# Mutations in a minibinder designed against a DUF386 domain protein

The target was a DUF386 domain-containing protein from Planctomycetia.

Target sequence: MIVDRLCNAARYYSLEPLVQLGFEFLGRPDLASLEDGVHEIQGRDVFAIIARGAGVGREAAMLEAHHKYLDIQYVIAGTDTMGWLERELVQRRKDPYDVDQDLEFFYDRPQSWVVVPRGSFAIFMPQDIHAPLATTSVVHKAVVKVKLQSPFVAAG

Starting binder sequence: SREEMLMKLPQLLHDMYYIMFEFGKQDKKKLEKLYKEAKKIFDGADLSEEYKEILSNWEEVIKGIK

Backbone model:
């Protein structure tokens, strides 16, 4: 898991070829004025979901993970609290991996919690089991999805 | 039972989160339905101040959807 300020984004461009394109989108001066919903940056290889929503609290926050995409979860306004668990520590998967939506959910509880303030992002790779919106307040966020060259393959 | 209803509230909140932040759909009608279910559980139970604040904030968010 990575947490940093947007001004330091260039540190992470080597994670995937298209990560830079995602961060360039987040650097738009009009970002906070964009409509909520899906914004295609490069087809389905790079896109953003912009939304305003309330947190769900720590008790209701659920661990999720992805196989095909990494997340750049950027806080435009407010503050997000995000739970984290290392994939190797997972014991209780809720549902089978959903291939169409690139999603898994887990009944496990986070091992760690991180506060991500306005102007900062978290990067989640497939090994990063994460529970966003573990707060009570309204958060304005952009979730950038960047397609992985080497998607996660479950052992077995 | 009351215990079964209280176990449903986290899932309902998660479903509202999912619609807004994983699918990026501003389906106001679907969100209102989920909110009404969550509110019914809240009104039928003595829930923490945290859930009260969460529901209040979700009501405001859903109201703002066009």

All structures and binding outcomes described here were predicted by computation, and none was measured.

(1) The first candidate carried M20L in binder helix 1, where methionine had only grazed target I49, A51 and R52. The mutation was computed to be strongly favorable, and this candidate became the current lead. Leucine lightly touched the same residues plus target G53, while binder Y17, Q26 and Y51 lost hydrogen bonds. These contacts did not explain the gain, though the less flexible leucine may have steadied the helix.

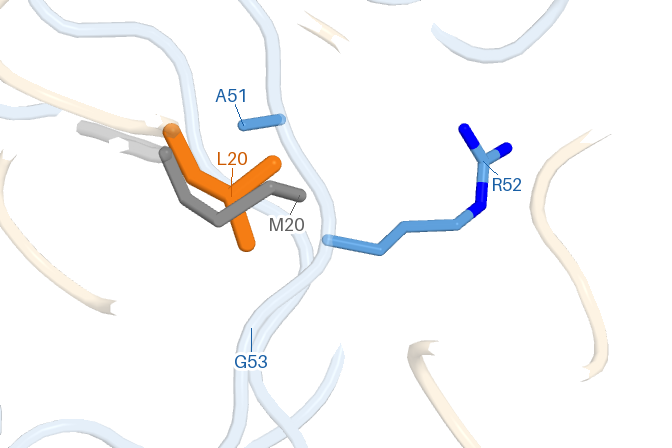
M20L near target A51, R52 and G53, with the old side chain gray, the new one orange and target residues blue. Here and below, any dashes link polar atoms that lie close in one sampled model; only those that persist from model to model count as bonds in the text.

(2) F21E replaced a helix 1 phenylalanine that lay against target A51, R52, G53, L133 and K141. It was computed to be strongly unfavorable. Glutamate lost that packing and sat near the similarly charged target E64, suggesting a penalty from both an uncovered nonpolar patch and repulsion.

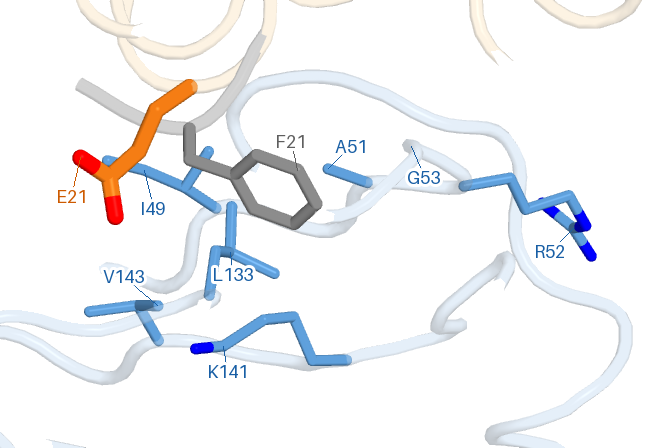
F21E with target A51, R52, G53, L133 and K141.

(3) L13Y changed a helix 1 leucine that rested on target V56. The computed effect was highly unfavorable. Tyrosine touched both V56 and A60 of the target, so lost local packing was not the explanation. Its larger, more polar side chain may have fitted poorly beside these small aliphatic residues.

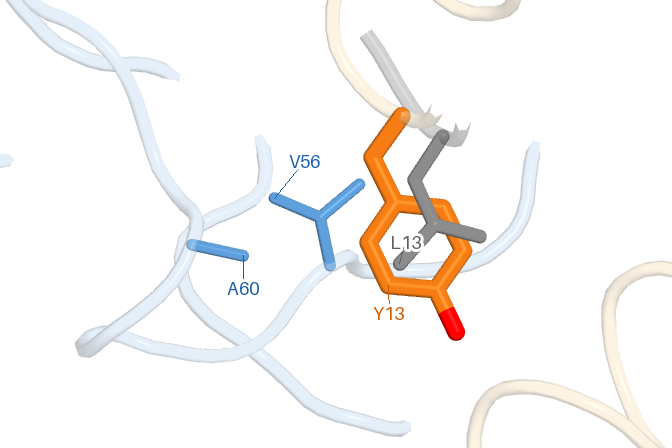
L13Y beside target V56 and A60.

(4) F21M put methionine in place of the ring covering target A51, R52, G53, L133 and K141. This was computed to be unfavorable. Of those contacts, only A51 and K141 remained. A flexible nonpolar chain apparently replaced just part of the ring's broad face.

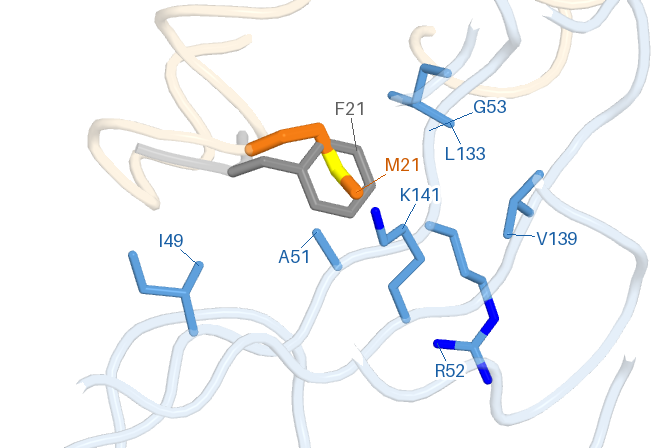
F21M with target A51, R52, G53, L133 and K141.

(5) E50L and I54Y were combined in helix 3. Binder E50 had touched target T136 near the acidic E59, and binder I54 had contacted target G55, V56 and T136. The pair was computed to be strongly unfavorable. No reliable bound arrangement emerged, so new contacts could not be assigned. Crowding of the target loop by tyrosine was one possible cause.

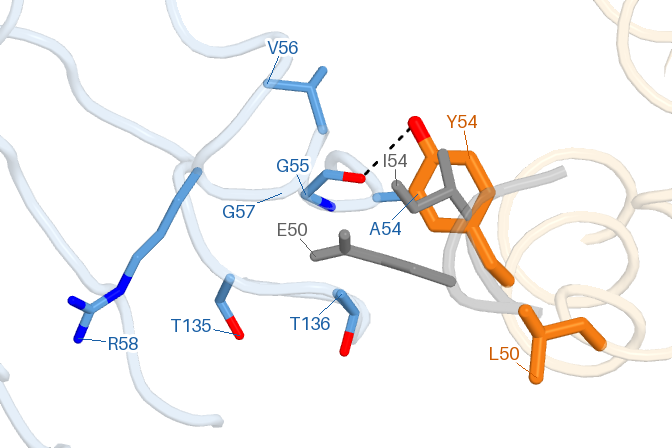
I54Y and E50L near target G55, V56 and T136.

(6) Y17W enlarged a helix 1 residue that sat against target P132 and L133. The result was computed to be markedly unfavorable. Tryptophan contacted target A51, G53, A54 and L133 and hydrogen-bonded to the A54 backbone, while binder F21 lost target R52, G53 and L133. The two rings probably competed for the same surface.

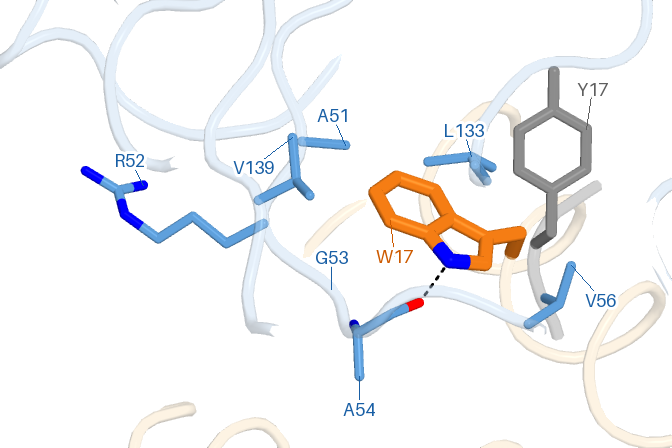
Y17W with target A51, G53, A54 and L133.

(7) F42Y in helix 2 and S48P in a loop altered two binder residues that had no consistent contact with the target. Together they were computed to be favorable, and both joined M20L in the current lead. Neither new residue engaged the target, although binder Y17 regained its hydrogen bond to target E64 and binder E53 lost one to target T136. Proline may have stiffened the loop, but the two mutations were not separated.

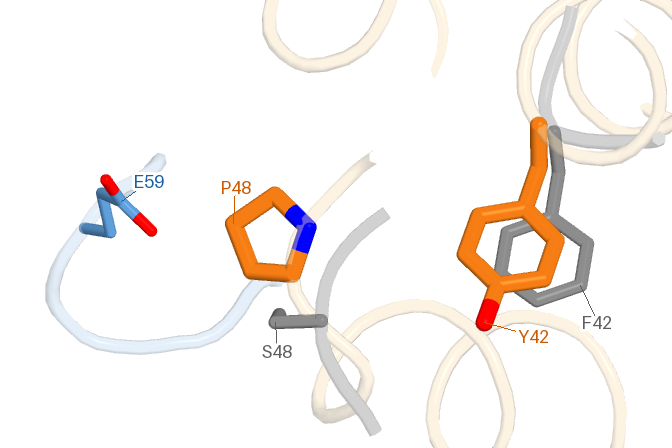
S48P and F42Y, shown with target E59.

(8) Q26R changed a loop residue touching target D36, while N57D changed a helix 3 residue that contacted target V138 and hydrogen-bonded to the T136 backbone. The candidate was computed to be unfavorable. Packing against D36 and V138 persisted, but the hydrogen bond disappeared and binder W58 lost target G53. Placing a charge against nonpolar V138 may have been costly, although the arginine could also have contributed.

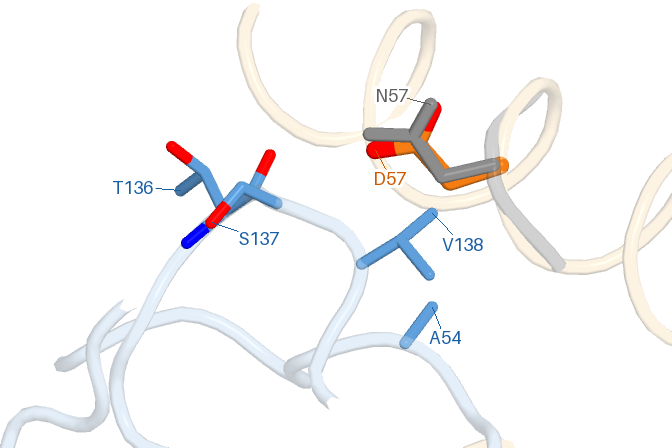
N57D beside target T136, S137 and V138.

(9) Y51H replaced a helix 3 tyrosine that only brushed target V56, E59 and A60. Its computed effect was unfavorable. Histidine retained just a faint contact with E59. Such marginal contacts explained little, and the tyrosine may instead have supported the binder's own fold.

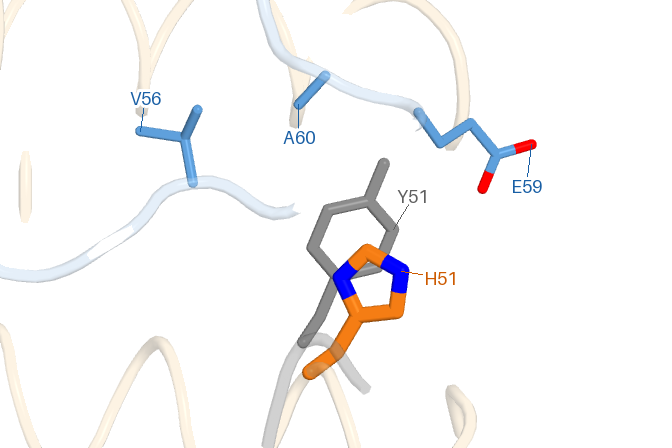
Y51H near target V56, E59 and A60.

(10) E22I removed a helix 1 glutamate that formed a salt bridge with target K145 but lay close to target E64 and D71. The mutation was computed to be favorable and was carried into the current lead. Isoleucine settled against target L103 and F105. Relief of charge repulsion, together with the new hydrophobic packing, probably outweighed the lost salt bridge.

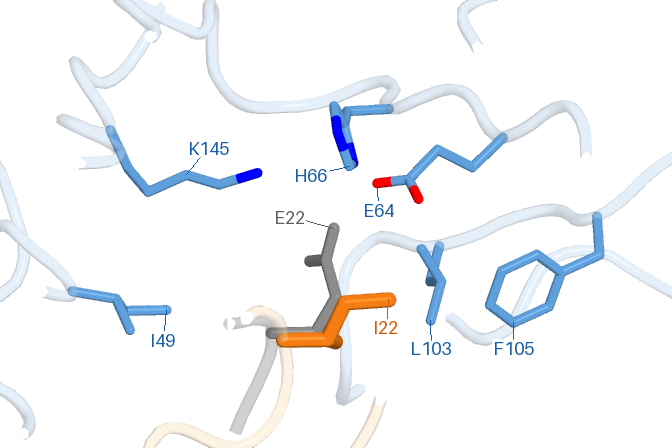
E22I with target E64, L103, F105 and K145.

(11) F21N substituted a small amide for the ring, which in the current lead contacted target A51, G53, L133 and K141. It was computed to be strongly unfavorable. Asparagine scarcely reached G53 and L133, and seemed both too short and too polar for this patch.

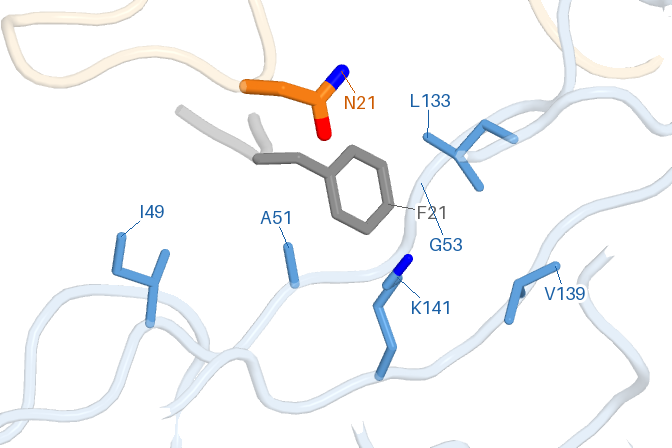
F21N with target A51, G53, L133 and K141.

(12) Q26Y and I54Q changed the loop glutamine touching target D36 and the isoleucine spanning target V56 and T136. The combination was computed to be highly unfavorable. Tyrosine added a hydrogen bond to D36, but binder Q54 lost V56, and binder E50 and E53 both lost T136. Weaker nonpolar anchoring of helix 3 was a plausible cause, though neither mutation was tested alone.

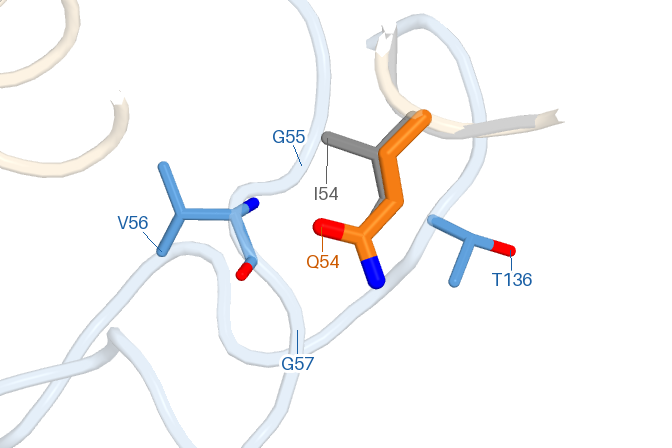
I54Q beside target G55, V56 and T136.

(13) F23H altered a helix 1 residue in glancing contact with target V38. It was computed to be about neutral, and the current lead was retained. Histidine lightly touched target V38 and Q101, suggesting a peripheral position where either ring was acceptable.

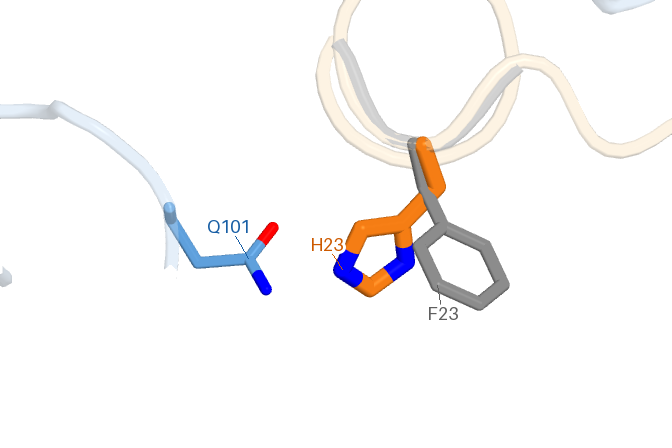
F23H near target Q101.

(14) F21M was paired with E50P. The phenylalanine had covered target A51, G53, L133 and K141, and the glutamate had rested on target T136. This candidate was computed to be unfavorable. Methionine again held only A51 and K141, and proline hardly reached T136. Given candidate 4, F21M could have accounted for the decline, leaving the effect of proline unclear.

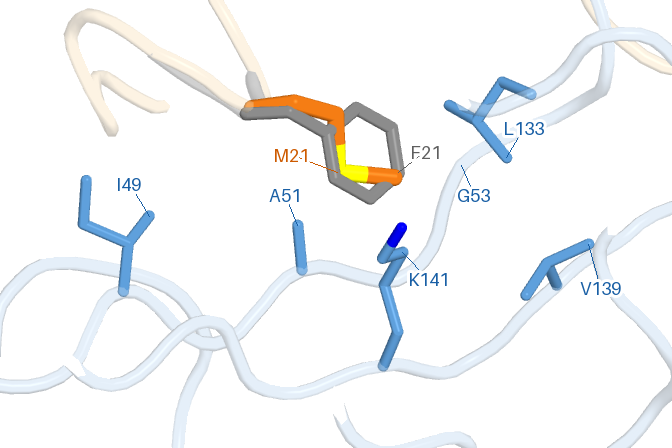
F21M with target A51, G53, L133 and K141.

(15) F21L placed a branched aliphatic residue where the ring had met target A51, G53, L133 and K141. The computed outcome was unfavorable. Leucine preserved all of these contacts except G53. Like methionine, it cost less than the polar replacements, suggesting that hydrophobicity helped but a flat ring better covered the surface at the glycine.

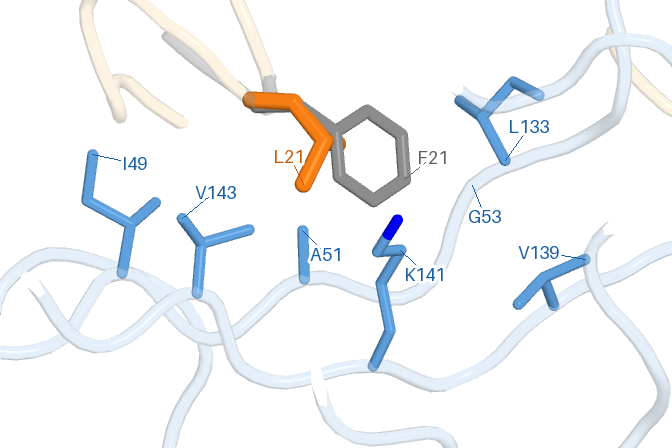
F21L among target A51, G53, L133 and K141.

(16) P10R and Y17I were combined in helix 1. Proline had touched target A60, while tyrosine had contacted target P132 and L133 and hydrogen-bonded to E64. The pair was computed to be roughly neutral and was not kept. Arginine lay against target E59 and A60, isoleucine met target V56 and L133, and binder H14 gained a hydrogen bond to the A60 backbone while losing target F105. Gains and losses may have cancelled.

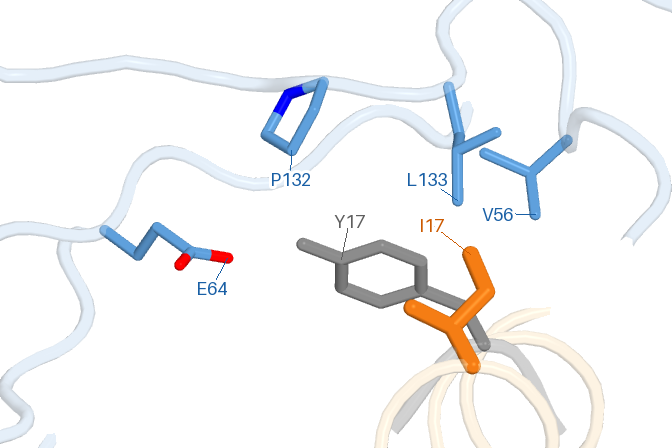
Y17I with target V56, E64, P132 and L133.

(17) E50L and E53F replaced two helix 3 glutamates that touched target T136, with E53 also forming a hydrogen bond to it. They were computed to be unfavorable together. Both new side chains still contacted T136, but the hydrogen bond was gone. Because other candidates lost that bond without penalty, a likelier reason was that added hydrophobic bulk did not suit this polar site.

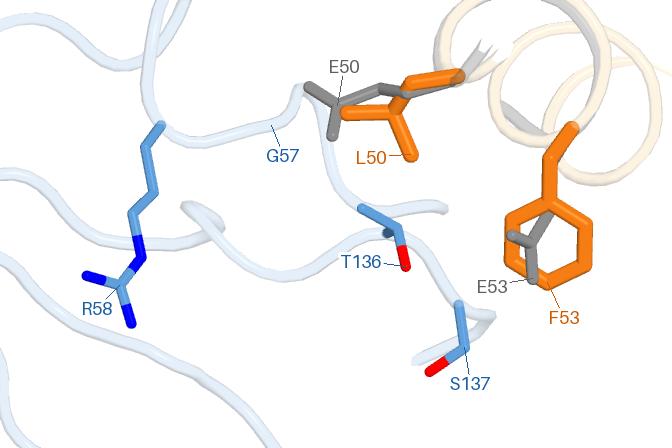
E50L and E53F near target R58, T136 and S137.

(18) N57L replaced the asparagine that contacted target V138 and hydrogen-bonded to the T136 backbone. It was computed to make little difference and was not adopted. Leucine lay against target T136 and S137, while binder E53 lost its contacts with T136. The backbone hydrogen bond thus appeared dispensable, perhaps because new packing compensated.

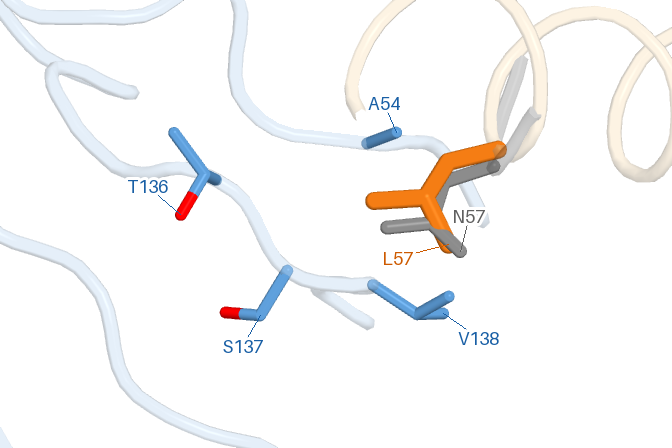
N57L beside target T136, S137 and V138.

The best design overall was candidate 10, carrying M20L, E22I, F42Y and S48P. It was computed to be far more favorable than the starting binder, and its interface was predicted with confidence.

Final binder sequence: SREEMLMKLPQLLHDMYYILFIFGKQDKKKLEKLYKEAKKIYDGADLPEEYKEILSNWEEVIKGIK

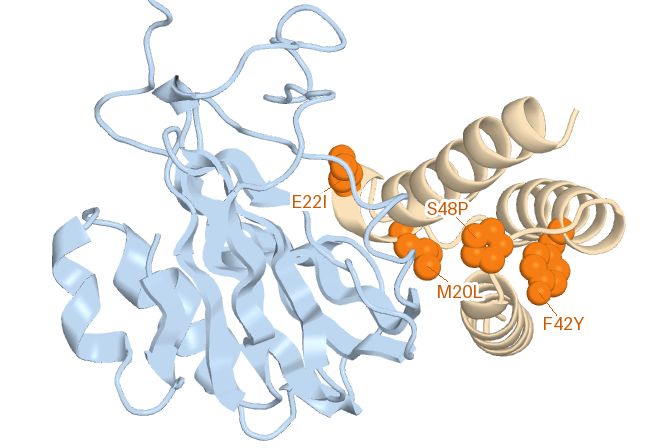
The final complex, with the target pale blue, the binder pale orange and side chains that differ from the start as orange spheres.

The predictions favored a largely nonpolar interface carried by binder helices 1 and 3. The clearest preference was for phenylalanine at position 21, over target A51, G53, L133 and K141. Leucine suited positions 13 and 20, and isoleucine at 22 joined binder Y18 against target L103 and F105. Tyrosine at 17 reached target E64 without displacing F21. On helix 3, the aliphatic I54 spanned target V56 and T136, while W58, which was never varied, contacted target A54, G55 and V56. Away from the interface, F42Y and S48P were favored as a pair, and histidine at 23 and leucine at 57 were tolerated.

The predictions disfavored smaller and especially polar residues at binder position 21, tyrosine at 13, tryptophan at 17, histidine at 51, and acidic side chains near target E64. Less certainly, because the evidence came from paired mutations, they also argued against a bulky or polar residue at 54 and against making both 50 and 53 hydrophobic.